Our target is a bacterial protein containing a DUF985 domain. The site we will look at combines exposed aromatic and aliphatic side chains with a run of acidic ones, spread over strands, loops and short helices.

Here is the target: MHTKASEYIKALNMQKHIEGGYYVETFRSQYSVPSENLTDRISGNRNLMTSIYFLLEGNDISKLHKVLGDEIWFFHDGSAAIIEIINPNGKLEKKILGTDVKLGQMPQISIPADTWFTAKIADDDSFVLIACTVAPGFEYDDFELANPEKLTREFPHLKEFILKST

And here is the starting design, an 82-residue minibinder: GELLPEDAVMLDDEELIEVAERLLAILEEGARSGRPEAAKRRAAEIAARYPNLQMFAIYFLEEPIERGIASTRRLIERYRRR

Predicted starting complex, target first:
Amino acid sequence: MHTKASEYIKALNMQKHIEGGYYVETFRSQYSVPSENLTDRISGNRNLMTSIYFLLEGNDISKLHKVLGDEIWFFHDGSAAIIEIINPNGKLEKKILGTDVKLGQMPQISIPADTWFTAKIADDDSFVLIACTVAPGFEYDDFELANPEKLTREFPHLKEFILKST
Amino acid sequence: GELLPEDAVMLDDEELIEVAERLLAILEEGARSGRPEAAKRRAAEIAARYPNLQMFAIYFLEEPIERGIASTRRLIERYRRR
Repeated sequence: MHTKASEYIKALNMQKHIEGGYYVETFRSQYSVPSENLTDRISGNRNLMTSIYFLLEGNDISKLHKVLGDEIWFFHDGSAAIIEIINPNGKLEKKILGTDVKLGQMPQISIPADTWFTAKIADDDSFVLIACTVAPGFEYDDFELANPEKLTREFPHLKEFILKST
Repeated sequence: GELLPEDAVMLDDEELIEVAERLLAILEEGARSGRPEAAKRRAAEIAARYPNLQMFAIYFLEEPIERGIASTRRLIERYRRR
């Protein structure tokens, strides 16, 4: 456990995430969006938006998954995070969330709705603290963990990546 | 089919619907019978056996049973429509 990571976890009252890392919800909009104003893939009403802190350290990985809403990741502190995205045409894209813009890192990265992605820390001797926002607001039935066999049938050229990320 | 104690089984869409329908029935009976906490624990035990339902296990334990029922219904609807 990195010392500064432990300080964040305690001070922000973060909880261990079952898939790895730590999180805490910091905001849930009181405004509601009716189901009929949302995409057909979303069932039921949603809050307008939600936000969490998310912390990864060491060998923590956010396993390959998707969420039905749009998601933005904001870097806050620590080492860079590696985000890998399967775009709709099946191309794997690698983006680095961090502050070293001369090295091509970006402090803010958007992940469109219904898009498969994974995240891990670039330096396994460190941590990363980020904020994740989701719009429309996150509900657990919006989350889908990748089924490696099904996803490999959809993207056979990514088999090695999928198996390493699930 | 239920997961064996030591091996996690990633559910396909039809299996996920079948397990989620069982979870829903357990939660609904618990609410109807006035035993919501026992129902939430049982639903969480089942959900925790499957990697792609493990987040629901935590959700069932931490939220009022009505929230768990609603979320499980939405999950079933999502998977039936695709």

Every structure and outcome you will meet is computed, and none has been measured in a laboratory.

At the start, the binder's third helix lies against the target's Ile18, Tyr140 and Phe143. Its fourth helix offers arginines to Glu139, Asp141 and Glu144, while an early loop rests on Leu145 through Pro148. We compare each variant with the running best and carry its substitutions forward only if it does better.

## Variant 1

We begin with leucine 11 to asparagine and arginine 74 to aspartate. The binder's Leu11 makes a backbone hydrogen bond to the target's Asn147, and Arg74 forms salt bridges with Glu139 and Asp141. Predicted affinity is far lower. No reliable binding arrangement emerges. An aspartate facing those acids probably repels them, though either substitution could contribute.

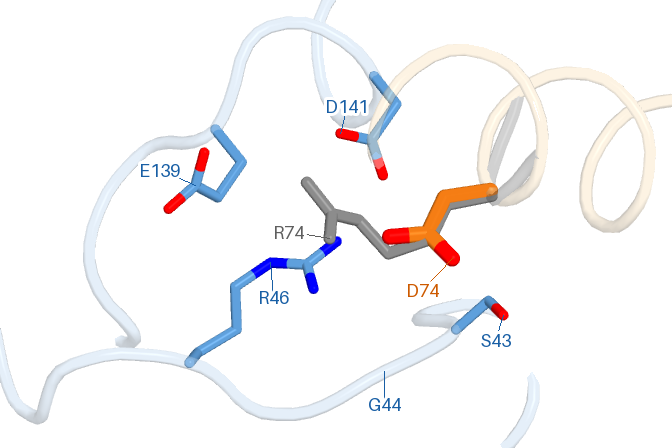
Arginine 74 to aspartate, laid onto the earlier pose near the target's Glu139 and Asp141, with the old side chain gray, the new one orange and target residues blue. Here and below, any dashes link polar atoms that lie close in one sampled model; the discussion ignores those that don't recur across predictions.

## Variant 2

Next is serine 71 to phenylalanine, in the fourth helix, where the serine hydrogen-bonds to the target's Asp141. The predicted effect is strongly negative. The ring touches Tyr140 and Asp141, but the hydrogen bond goes, along with other contacts, including the salt bridge from the binder's Arg67 to Glu139. The position seems too tight for such bulk.

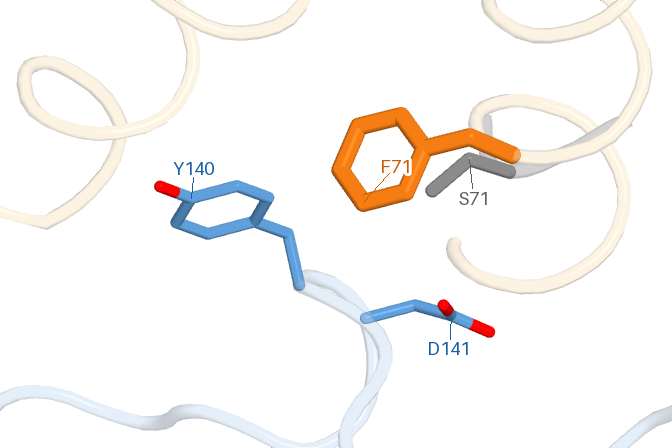
Serine 71 to phenylalanine beside the target's Tyr140 and Asp141.

## Variant 3

Now take glutamine 54 to valine and arginine 82 to tyrosine. The glutamine leans on the target's Ile18, and the terminal arginine pairs with Glu144. Predicted affinity falls. Valine still reaches Ile18, but tyrosine finds no lasting partner, so the missing salt bridge is the likelier cause.

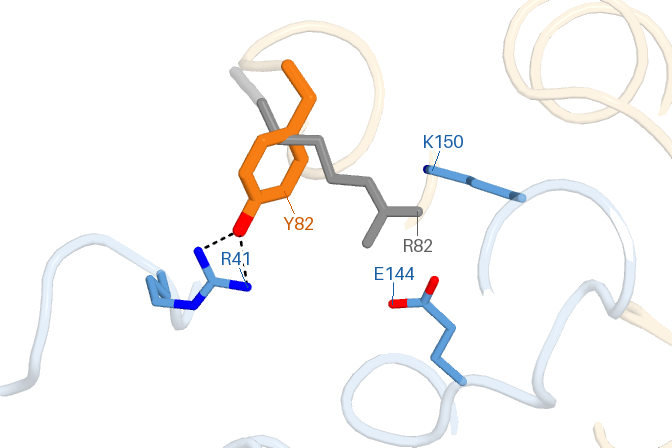
Arginine 82 to tyrosine with the target's Arg41, Glu144 and Lys150.

## Variant 4

Here we have glutamine 54 to phenylalanine alone, again at the third-helix contact with the target's Ile18. Predicted affinity is essentially unchanged, and we keep the starting design. The ring meets the same isoleucine, so extra hydrophobic surface apparently buys little here.

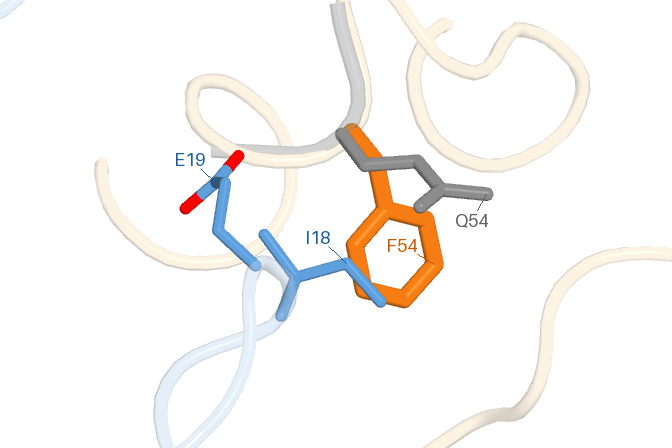
Glutamine 54 to phenylalanine near the target's Ile18 and Glu19.

## Variant 5

Further along that helix comes glutamate 62 to glutamine. The glutamate has no consistent contact with the target. The predicted effect is positive, giving us a new running best. Glutamine hydrogen-bonds to the target's Tyr23. Its amide can both donate and accept, and shedding a negative charge may also help near an acidic site.

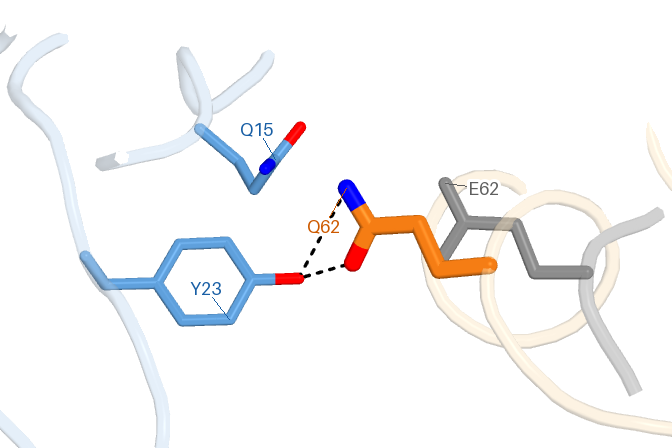
Glutamate 62 to glutamine beside the target's Gln15 and Tyr23.

## Variant 6

Consider arginine 74 to glutamine. This arginine bridges to the target's Glu139 and Asp141, though it also sits near the positive Arg46. Predicted affinity is lower. Glutamine hydrogen-bonds to Asp141 and the Ser43 backbone, but neutral bonds apparently cannot replace the salt bridges.

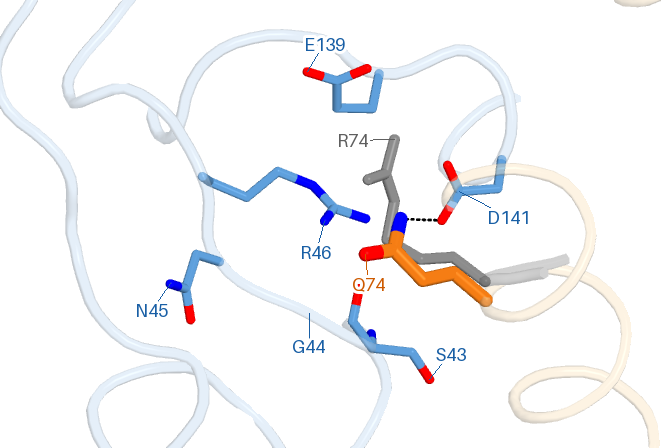
Arginine 74 to glutamine among the target's Ser43, Arg46, Glu139 and Asp141.

## Variant 7

Staying on the fourth helix, we try glutamate 77 to alanine and arginine 78 to isoleucine. The glutamate hydrogen-bonds to the target's Ser43, while the arginine engages Glu144, Leu68 and the Asp141 backbone. The predicted effect is negative. Alanine only grazes Ser43, and isoleucine rests against Ser43 and Asp141. Both give up polar bonds, and either loss could matter.

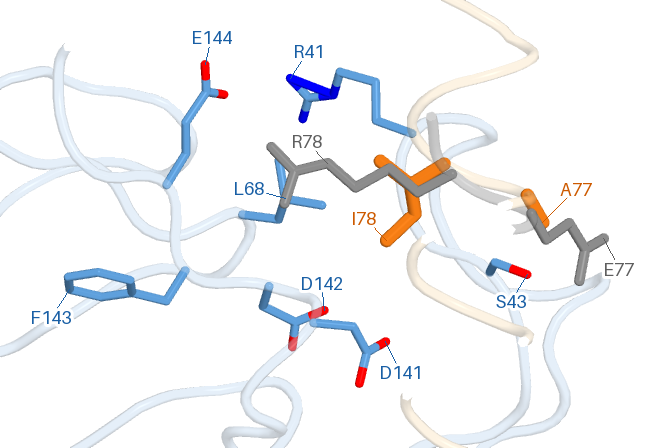
Glutamate 77 to alanine and arginine 78 to isoleucine near the target's Ser43, Asp141 and Glu144.

## Variant 8

This variant pairs leucine 16 to glutamine with glutamine 62 to lysine. The binder's Leu16, in the first helix, makes no regular target contact, while Gln62 bonds to the target's Tyr23. Predicted affinity drops. Position 16 stays out of contact, and lysine merely brushes Gln15, Tyr23 and Tyr140. Lysine may be a poorer partner than the amide, though position 16 could affect the binder's fold.

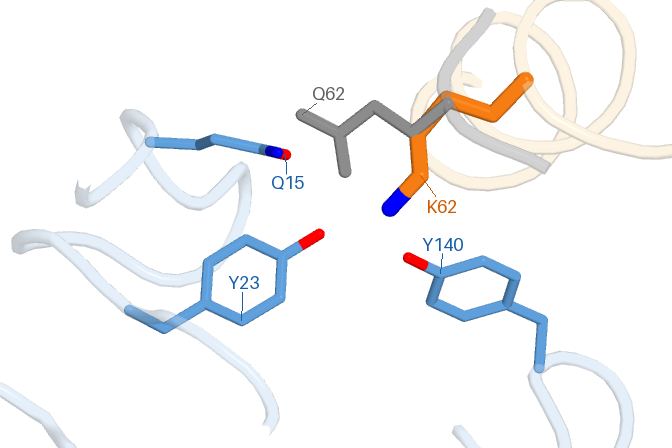
Glutamine 62 to lysine with the target's Gln15, Tyr23 and Tyr140.

## Variant 9

Now for phenylalanine 56 to tryptophan and leucine 75 to histidine. Both original residues touch the target's Asp141, and the phenylalanine also meets Tyr140. The predicted effect is sharply negative. The binder no longer settles convincingly on the target. Crowding around Asp141 is plausible, but we cannot separate the substitutions.

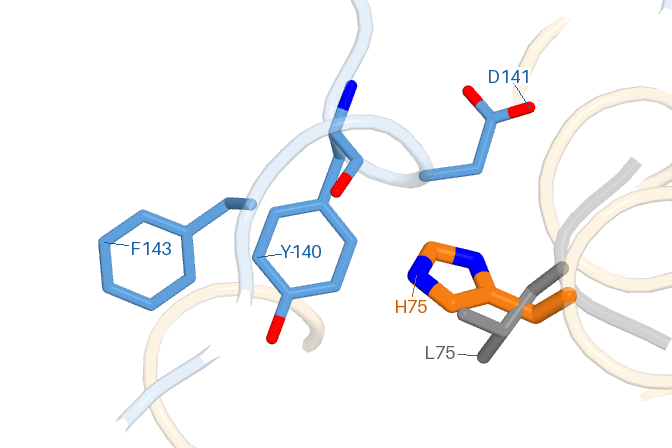
Leucine 75 to histidine with the target's Tyr140, Asp141 and Phe143.

## Variant 10

We turn to proline 51 to serine and methionine 55 to isoleucine. The proline, in a loop, skims the target's Leu145, and the methionine lies against His17, Tyr140 and Phe143. Predicted affinity is higher, so both substitutions join the running best. Serine remains peripheral, while isoleucine keeps the Tyr140 and Phe143 contacts and leaves His17. The binder's Met10 and Ser71 gain contacts as Leu75 loses one. The binder may be seated better, but neither substitution can claim sole credit.

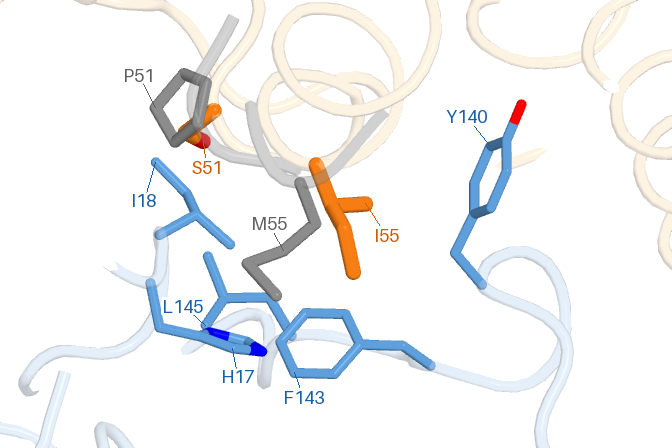
Methionine 55 to isoleucine and proline 51 to serine near the target's Tyr140, Phe143 and Leu145.

## Variant 11

Next come arginine 74 to alanine and leucine 75 to glutamine. The arginine still bridges to the target's Glu139 and Asp141, while the leucine now only grazes Asp141. Predicted affinity is much lower. Both replacements make only faint contact. Losing the salt bridges is the likely cause, consistent with the earlier substitutions at position 74, though the leucine may also support the fold.

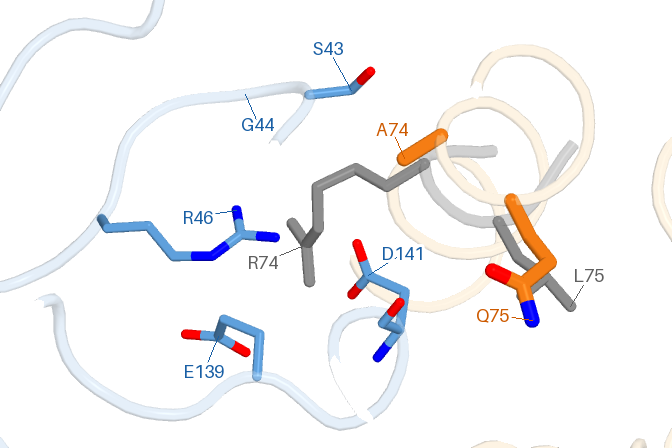
Arginine 74 to alanine and leucine 75 to glutamine near the target's Ser43, Glu139 and Asp141.

## Variant 12

Back on the third helix, we have isoleucine 58 to glutamine and tyrosine 59 to leucine. The isoleucine has by now slipped out of contact, while the tyrosine bonds to the target's Tyr23 and leans on Tyr140. The predicted effect is positive, and this becomes the running best. Glutamine hydrogen-bonds to Tyr23 and the Ile18 backbone, and leucine keeps the Tyr140 contact. The pair seems to divide the polar and hydrophobic work well.

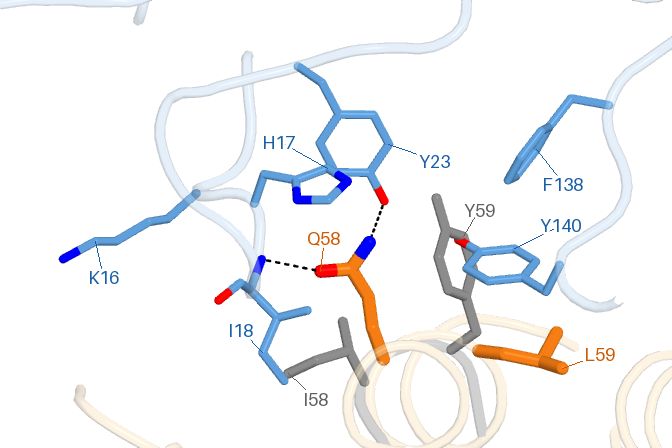
Isoleucine 58 to glutamine and tyrosine 59 to leucine with the target's Ile18, Tyr23 and Tyr140.

## Variant 13

Take leucine 59 to tyrosine together with glutamine 62 to lysine. The leucine touches the target's Tyr140, and the glutamine bonds to Tyr23. Predicted affinity goes down. Both newcomers hydrogen-bond to Tyr23, and lysine also reaches Gln15, but the binder's Gln58 loses its hold on Tyr23. The side chains may be competing for one partner.

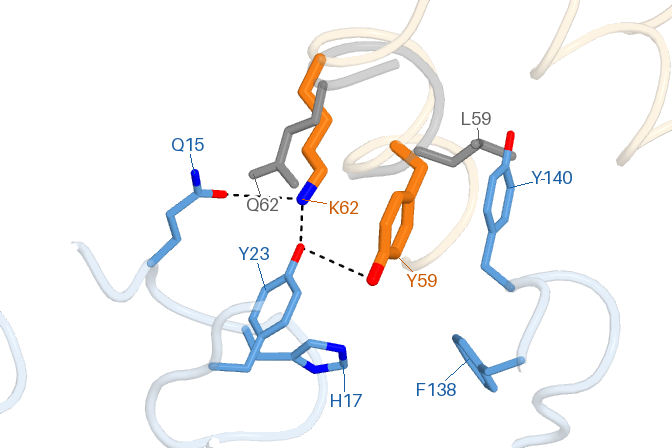
Leucine 59 to tyrosine and glutamine 62 to lysine near the target's Gln15, Tyr23 and Tyr140.

## Variant 14

Here the substitutions are glutamate 2 to arginine and phenylalanine 56 to alanine. The glutamate, in the opening loop, brushes the target's Lys16, and the phenylalanine rests on Tyr140 and Asp141. The predicted effect is negative. Arginine makes only glancing contacts, alanine falls out of reach, and the binder's Gln58 loses its bond to Tyr23. Removing the ring probably leaves a gap, although the arginine could share responsibility.

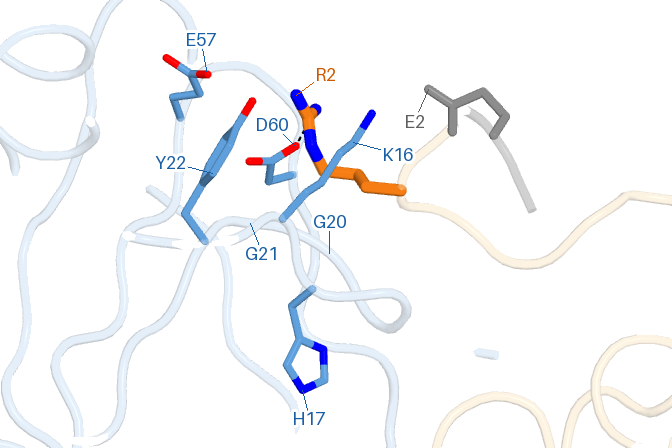
Glutamate 2 to arginine, with the old binder laid onto the new pose, near the target's Lys16, His17 and Gly20.

## Variant 15

Now we try isoleucine 55 to leucine and phenylalanine 56 to histidine. Both original residues touch the target's Tyr140, with the isoleucine also meeting Phe143 and the phenylalanine Asp141. Predicted affinity holds about level, and the running best stays. The replacements keep those contacts, suggesting that similar size and shape suffice here.

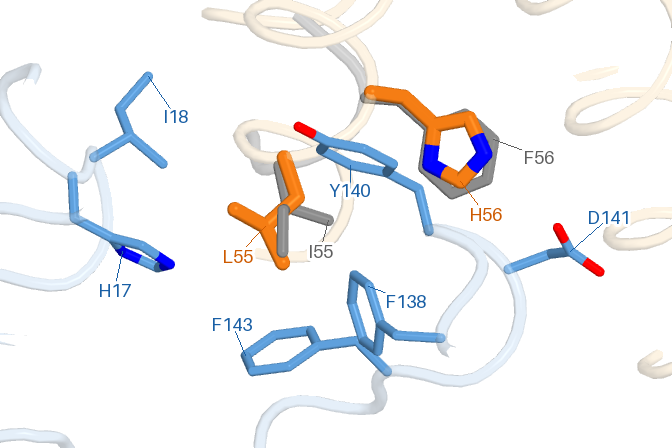
Isoleucine 55 to leucine and phenylalanine 56 to histidine against the target's Tyr140, Asp141 and Phe143.

## What this target wants

The overall best is variant 12, with predicted affinity far above the start. It carries proline 51 to serine, methionine 55 to isoleucine, isoleucine 58 to glutamine, tyrosine 59 to leucine and glutamate 62 to glutamine.

Here is its sequence: GELLPEDAVMLDDEELIEVAERLLAILEEGARSGRPEAAKRRAAEIAARYSNLQIFAQLFLQEPIERGIASTRRLIERYRRR

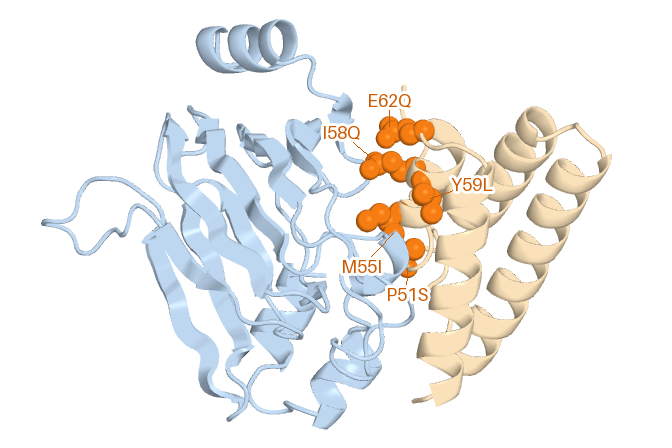
The final complex, with the target pale blue, the binder pale orange and side chains that differ from the start as orange spheres.

On the binder's third helix, the predictions favor aliphatic side chains at 55 and 59 and a modest ring at 56, all gathered around the target's Tyr140. Glutamines at 58 and 62 suit its Tyr23, with the first also reaching the Ile18 backbone.

On the fourth helix, they favor a small hydrogen-bonding residue at 71 and arginine at 74, facing the target's Asp141 and Glu139. The binder's Arg78 and Arg82 also look worth keeping for the target's Glu144, although each was changed only alongside another residue. The binder's Met10, Asp13 and Arg67 make further contacts that were never varied.

The predictions argue against bulk at 71 and against giving up the positive charge at 74. With less certainty, since these came in pairs, they also discourage lysine at 62 and either tryptophan or alanine at 56.